The target was the mycofactocin system protein MftB from Devosia.

Target sequence: MTEIAPDTKFSSVDGIEVNRVPDGAMVYQNERERVHFLNPTALIVFELCGLNKTAGEIEAFIADAFGLDVAPTEAVKDCLASLLDEGLVVCAPSSAAP

Starting nanobody (VHH), numbered sequentially along the chain: QVQLVESGGGVVQTGDSLMLSCTVSGHTSSIQAVGWFRQTPRKQREFVAAIITSSGTTIYGNSVKGRFTVSRDNAKNMVYLRMNSLKPEDTAVYFCAVNEDEFAIITHEDSYDYWGQGTQVTVSS

Computed backbone of the complex, before any changes:
Amino acid sequence: MTEIAPDTKFSSVDGIEVNRVPDGAMVYQNERERVHFLNPTALIVFELCGLNKTAGEIEAFIADAFGLDVAPTEAVKDCLASLLDEGLVVCAPSSAAP
Amino acid sequence: QVQLVESGGGVVQTGDSLMLSCTVSGHTSSIQAVGWFRQTPRKQREFVAAIITSSGTTIYGNSVKGRFTVSRDNAKNMVYLRMNSLKPEDTAVYFCAVNEDEFAIITHEDSYDYWGQGTQVTVSS
Repeated sequence: MTEIAPDTKFSSVDGIEVNRVPDGAMVYQNERERVHFLNPTALIVFELCGLNKTAGEIEAFIADAFGLDVAPTEAVKDCLASLLDEGLVVCAPSSAAP
Repeated sequence: QVQLVESGGGVVQTGDSLMLSCTVSGHTSSIQAVGWFRQTPRKQREFVAAIITSSGTTIYGNSVKGRFTVSRDNAKNMVYLRMNSLKPEDTAVYFCAVNEDEFAIITHEDSYDYWGQGTQVTVSS
């Protein structure tokens, strides 16, 4: 399991088309000719990556937006890992910390 | 927690149709989506289709769009994959899977928490 540090900064990638629908979004990778479907909460994570947020900032935003007492850290980290794995976002290391 | 059993696999000819069934049982109240994936011996598991339980929205992989249809029978807790115009490239072990998580990429296998045992589909040329 890859650990994502809270200060890891995310960015969008070029060549991604997003088609929003009521249940989320279809996300198309033009160069890879692959389609993805993000549910509404994954779409929020993806959009925050496009605003160059860190993992910690994304977690905090989600907690505040949904009125949660405890940030859903593991779910958000798993989502970020999946987005990275599919090449929908990238990250730049800001810290190599454990 | 959730148990999944696929059925309906078999050997068919190019151009044939086949319908797979997935029986979903156990603690089903948290299910957000039911998906179908397929696996060949030399490739990674490929997303095939999914259905969102709350809305009935269906999602298809590019290689099957227009040929496959996913549907759900709420009363029987069954999910179906109707496969038309089958090609040799569709030969694979087909798995149904359940997503219960928020923050999910419905087309990504890591978003699925419970998996069936798989059913073999073989399409002869």

Every structure and every effect on binding described here came from a structure prediction model and its assessment of the interface, and none was measured.

The first mutant, I59->V/F103->N, ranked far worse than the starting design. F103 in the binder's CDR3 had sat in a largely hydrophobic pocket formed by the target's T41, V45, I62, P72, A75, V76 and C79, while I59 in CDR2 had rested on target M26 and F37. The mutant could not be placed reliably. A small, polar asparagine is a poor fit for such a pocket and was the likelier cause, although the two substitutions were not separated.

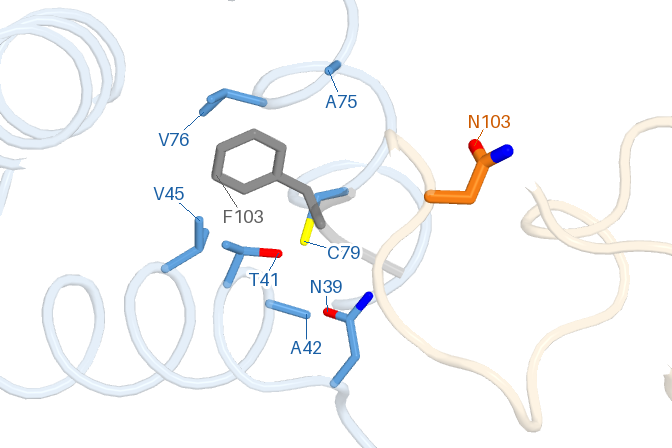
F103->N laid onto the earlier design's pose, with the old side chain in gray, the new one in orange and target residues including T41, V45, V76 and C79 in blue. In every panel, a dashed line is a polar contact in that particular model; only those that persist from model to model count as bonds in the text.

I105->Q alone also greatly reduced predicted binding. This CDR3 isoleucine had lain against the target's L38, S82 and L83, and with glutamine no dependable binding mode emerged. Burying an amide between two leucines probably cost hydrogen bonds to water that the site could not replace.

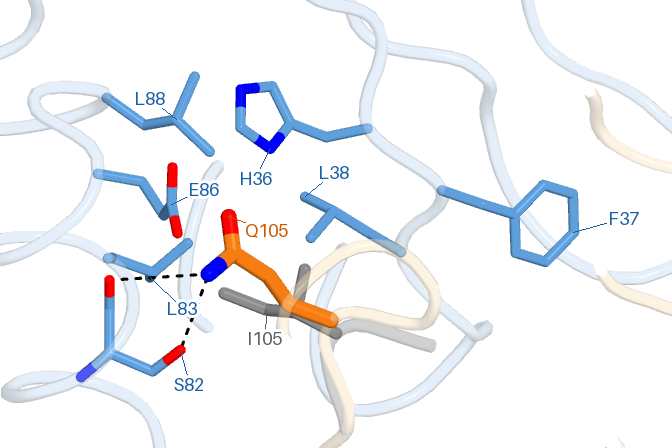
I105->Q beside target L38, S82 and L83.

I105->V/D110->S outperformed the starting design in silico and became the parent sequence. Valine kept the contacts with target L38, S82 and L83, so a smaller side chain was sufficient there if it stayed nonpolar. Further along CDR3, D110 had lacked a stable partner, whereas serine hydrogen-bonded to target S82. The change also removed a negative charge near the target's acidic D85 and E86. Either substitution, or both, could have produced the gain.

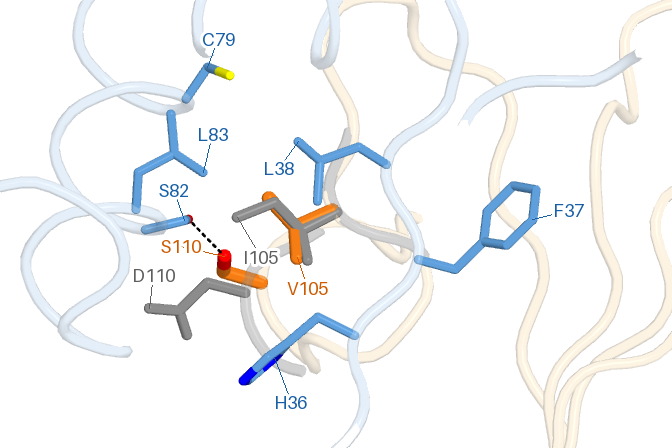
I105->V/D110->S with target L38, C79, S82 and L83.

Q32->V/I59->V/I106->S/S110->A ranked lower than this parent sequence. Binder I106 had leaned on target F37 and paired with its backbone. In a shifted pose, the serine instead touched target H36 and hydrogen-bonded to E86. A110 gave up the bond to target S82, V59 exchanged target M26 for V35 while keeping F37, and position 32 in CDR1 lost only a marginal contact. New hydrogen bonds from CDR3 to the target's N39 and S82 apparently did not make up for these losses.

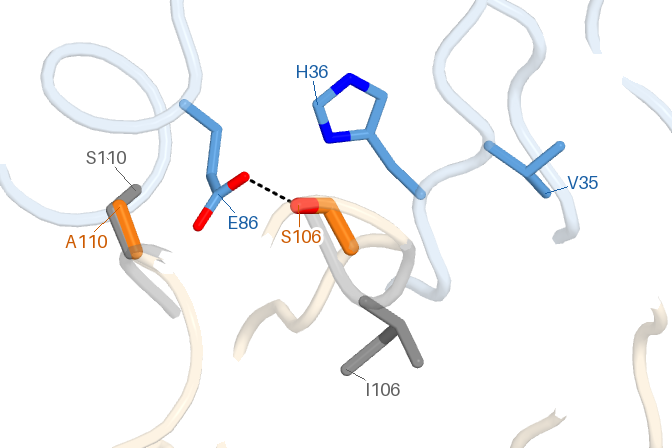
I106->S/S110->A near target V35, H36 and E86, with the old binder laid onto the new pose.

T57->R improved predicted binding and was carried into the parent sequence. The CDR2 threonine had offered just a hydrogen bond to target D23. Arginine formed a salt bridge with that aspartate and also lay against the target's V21 and F37. An acid next to a hydrophobic patch suits arginine, whose charged tip sits at the end of a long aliphatic stem.

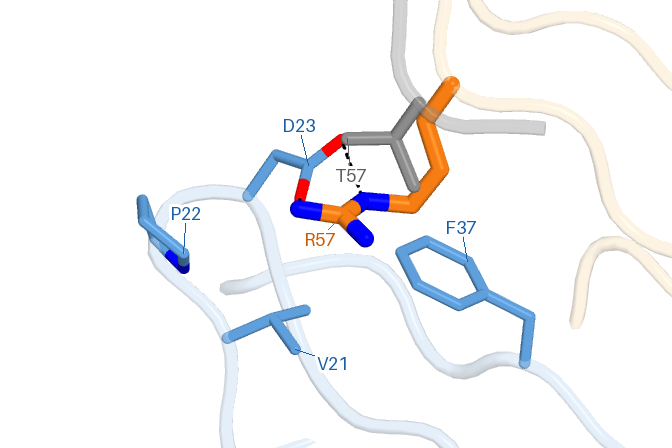
T57->R with target V21, P22, D23 and F37.

S55->H/F103->M/V105->I/H108->K underperformed the new parent sequence in silico. Methionine still occupied the pocket but no longer reached target V45 or P72, and its backbone lost the hydrogen bond to T41. In CDR2, H55 touched target D23 without the hydrogen bond that serine had made, while I105 kept the same partners as valine. K108 in CDR3 gained salt bridges to the target's D85 and E86, but these were not enough to rescue the combination.

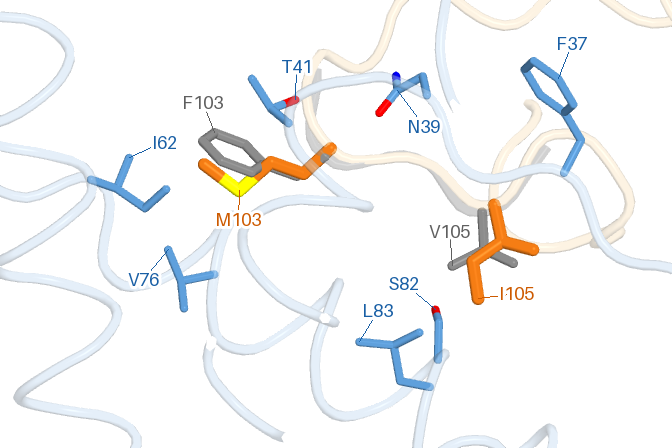
F103->M/V105->I among target T41, I62, V76, S82 and L83.

With R57->T/T107->S/S110->D/Y112->F, the ranking fell sharply. Position 57 was left with only a hydrogen bond to target D23, and D110 traded the bond to target S82 for a negative charge close to D85. S107 retained its contacts with target H36 and added a bond to the V35 backbone, and position 112 had no lasting contact either way. The two reversions therefore seemed the most plausible causes, since both worsened the match to an acidic surface.

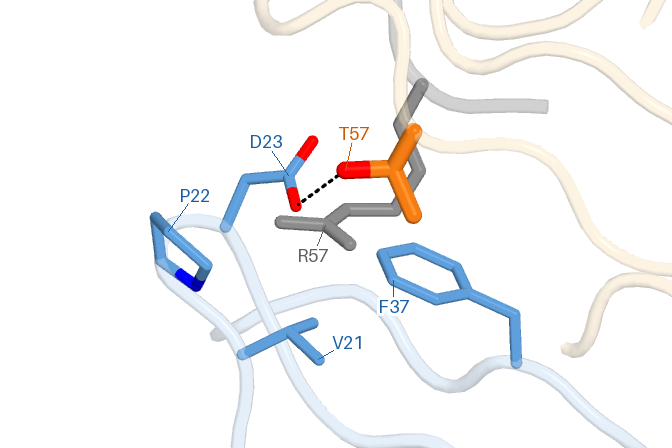
R57->T beside target V21, D23 and F37.

A104->G ranked worse, even though this CDR3 position kept both of its backbone hydrogen bonds to target N39. Its own contacts thus did not explain the result, but the nearby binder residue E102 lost its hold on target T41. Glycine may have loosened the loop that positions F103.

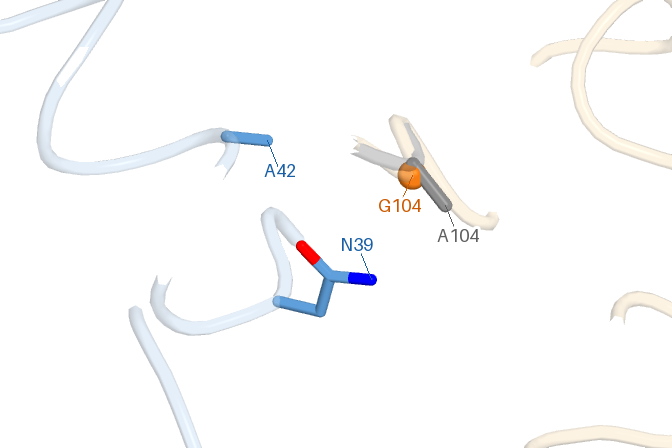
A104->G next to target N39 and A42.

F103->W/A104->R/H108->K/S110->V ranked far below the parent sequence, and no convincing complex was modelled. Tryptophan may have been too bulky for the phenylalanine pocket, and arginine may have crowded the spot where the loop backbone met target N39. Valine also could not reproduce serine's side-chain bond to target S82. The individual contributions remained unresolved.

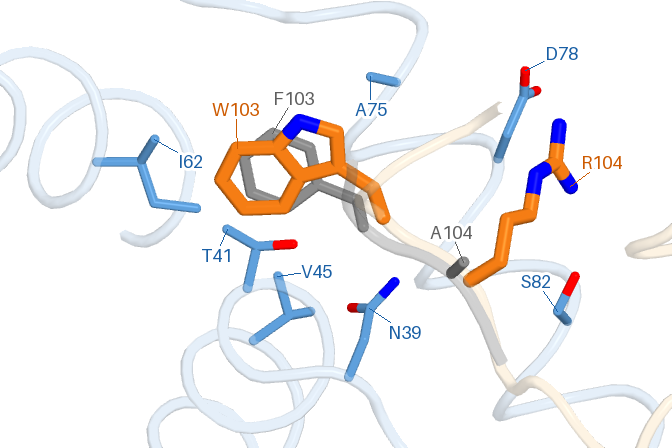
F103->W/A104->R with target N39, T41, V45, I62 and D78.

Predicted binding also dropped steeply for R57->M/E102->Q/I106->T/T107->V, whose position on the target was uncertain. The substitutions removed the charge that had paired with target D23 and the hydroxyl at position 107, which had bonded to target H36. They also put a smaller, more polar residue against target F37 and neutralized the glutamate at target T41. Several modest losses may have added up.

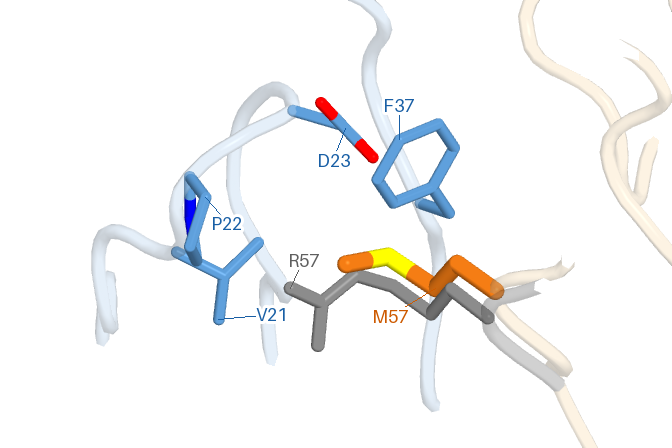
R57->M near target V21, P22, D23 and F37.

R57->M on its own ranked lower than the parent sequence, though less severely. Methionine preserved the packing against target V21, D23 and F37 but could not form the salt bridge, and binder S55 lost its packing on D23. This suggested that arginine's charge contributed something beyond its length.

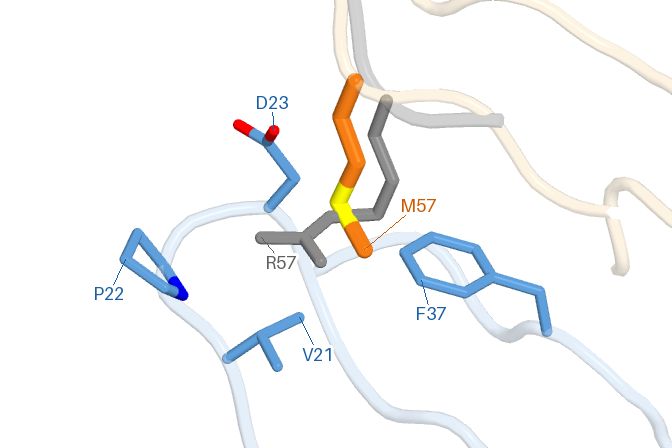
R57->M and the neighboring target residues V21, D23 and F37.

F103->R underperformed by a wide margin in silico and left the nanobody without a well-defined pose. Where the phenyl ring had been enclosed by target V45, I62, V76 and their neighbors, arginine would have had to bury a charge. The side chain that suited target D23 appeared badly mismatched to this pocket.

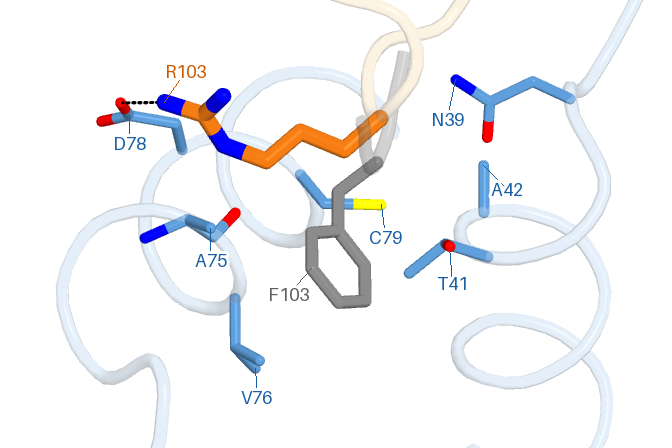
F103->R among target T41, A75, V76, D78 and C79.

T53->S/E102->D/A104->S/S110->R ranked higher, and all four substitutions entered the parent sequence. R110 kept the hydrogen bond to target S82, extended along the helix over D78 and A81, and formed a salt bridge with D85. S104 preserved the backbone bonds to target N39, D102 still touched target T41 without hydrogen-bonding to it, and S53 in CDR2 made no persistent contact. The new contacts pointed to R110 as the source of the gain, but it was never tested alone.

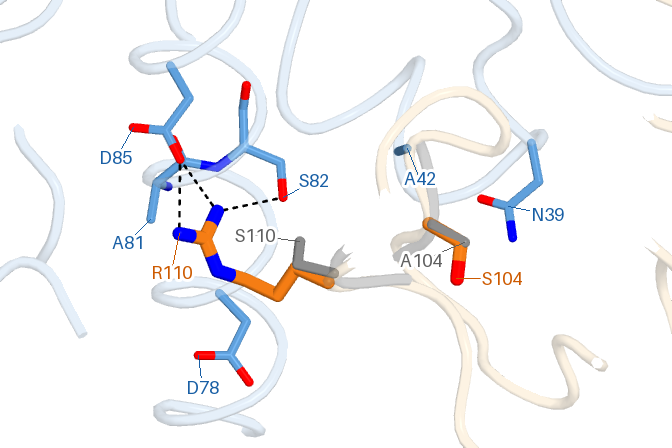
A104->S/S110->R with target N39, D78, A81, S82 and D85.

Against that parent sequence, I52->M/S55->Y/D101->Y/V105->I reduced predicted binding. M52 still met target F37, Y101 kept its backbone bond to target N39, and I105 covered the same patch as valine. The visible losses were the hydrogen bond from position 55 to target D23 and the contact between binder R110 and target D78. Either might have mattered, and the larger side chains found no new partners in return.

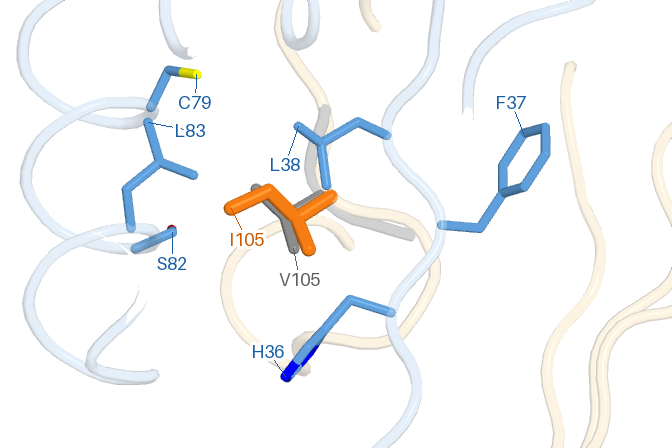
V105->I beside target L38, S82 and L83.

R57->T/D102->P/V105->I/R110->S ranked far lower and gave no trustworthy pose. Both arginines were gone, and with them the means of forming salt bridges to target D23 and D85. Proline may also have distorted the binder's backbone immediately before F103.

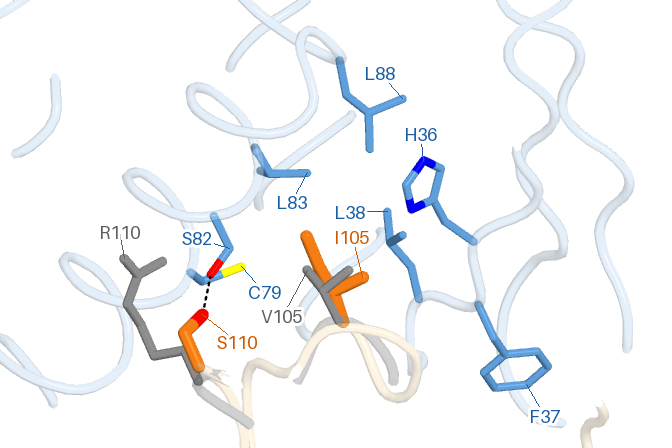
V105->I/R110->S with target L38, C79, S82 and L83.

R57->N/T107->G strongly underperformed the parent sequence in silico. Asparagine merely grazed target V21, losing the salt bridge to D23 and the packing on F37. Binder T107 had both touched and hydrogen-bonded to target H36, whereas glycine only brushed that region. Two separate parts of the interface were thus weakened together.

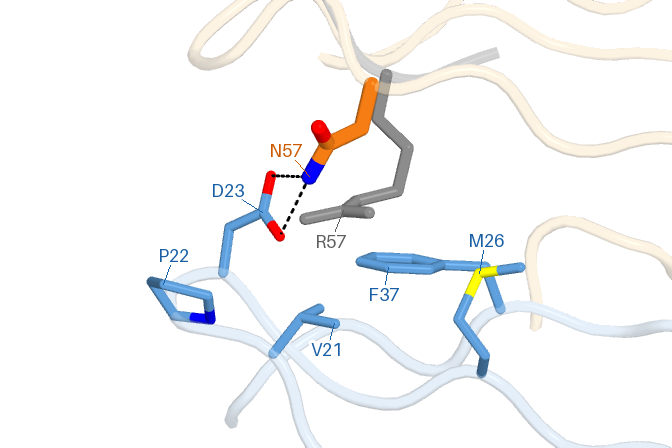
R57->N near target V21, D23, M26 and F37.

S104->G/Y112->F ranked worse. The backbone bonds from position 104 to target N39 survived, position 112 still had no regular partner, and CDR2 contacts shifted only a little, so the contacts offered no clear explanation. The result did echo A104->G, consistent with a cost of extra flexibility at this point in the loop.

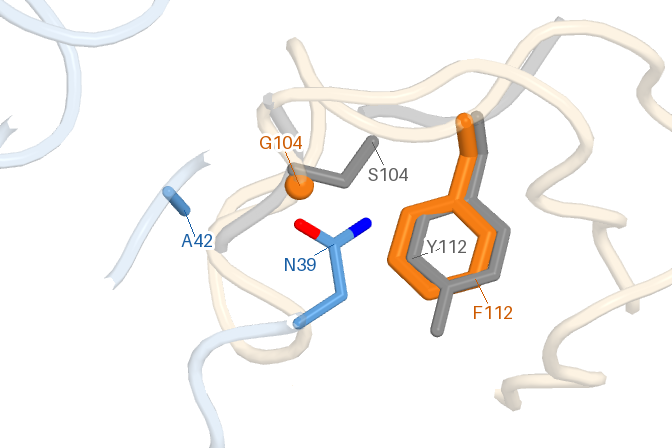
S104->G/Y112->F, shown with target N39 and A42.

R57->S was enough by itself to reduce predicted binding greatly. Serine scarcely reached target D23 and made none of the contacts with V21 or F37. Alongside the milder loss with methionine, this implied that position 57 benefited from both reach and charge: methionine retained one, and serine neither.

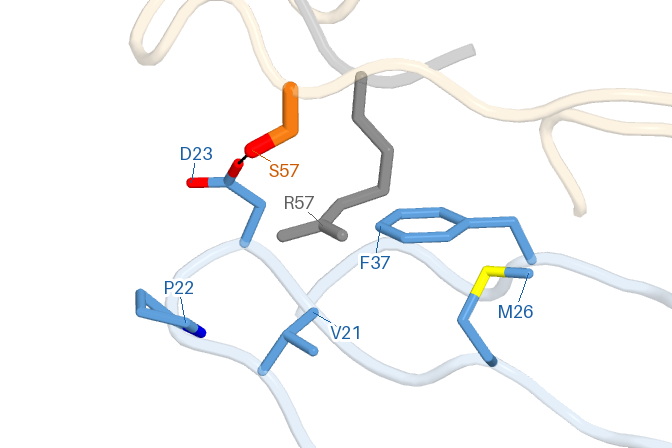
R57->S beside target V21, D23, M26 and F37.

R57->H/F103->L ranked far worse than the parent sequence. Histidine, like serine, made only a glancing contact with target D23. Leucine stayed in the pocket and picked up target A42, but lost I62, P72 and the backbone bonds to N39 and T41. Because replacing R57 could cause a large drop alone, the cost of leucine itself was unclear.

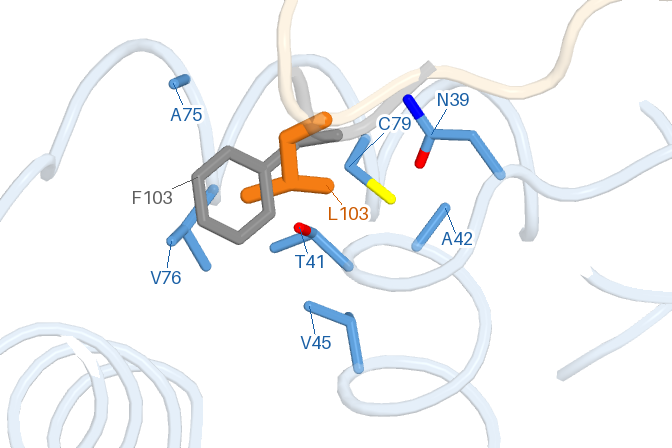
F103->L among target T41, A42, V45, V76 and C79.

The best design overall was T53->S/T57->R/E102->D/A104->S/I105->V/D110->R, which ranked far better than the starting nanobody and had a confidently predicted interface.

Final sequence: QVQLVESGGGVVQTGDSLMLSCTVSGHTSSIQAVGWFRQTPRKQREFVAAIISSSGRTIYGNSVKGRFTVSRDNAKNMVYLRMNSLKPEDTAVYFCAVNEDDFSVITHERSYDYWGQGTQVTVSS

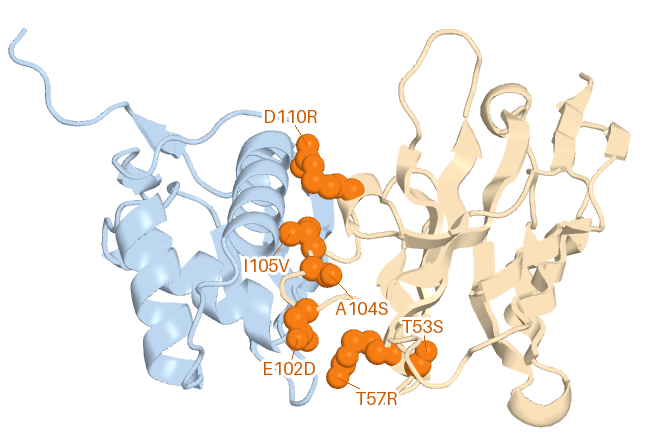
The whole final complex, with the target in pale blue, the binder in pale orange and the side chains that differ from the start as orange spheres.

The predictions favored a binder with a hydrophobic center in CDR3 and positive charges on either side of it. At the center, they preferred phenylalanine at 103 for the pocket around target V45, I62, V76 and C79, and a nonpolar residue at 105 against target L38 and L83. Valine served there in the best design, although its advantage over isoleucine was never isolated. On one side, arginine at 57 supplied both a salt bridge to target D23 and packing on V21 and F37. On the other, arginine at 110 paired with target D85 and probably helped as well.

Around these anchors, the best design held the target's F37 and N39 through the backbones of I106 and a small residue at 104, and kept hydrogen bonds from S55 to target D23 and from T107 to target H36. The clearest things to avoid, each predicted to be harmful on its own, were arginine at 103, glutamine at 105, glycine at 104 and a short or uncharged residue at 57. Evidence from combined substitutions also argued against an acid at 110, bulky residues at 55 and small polar residues at 106.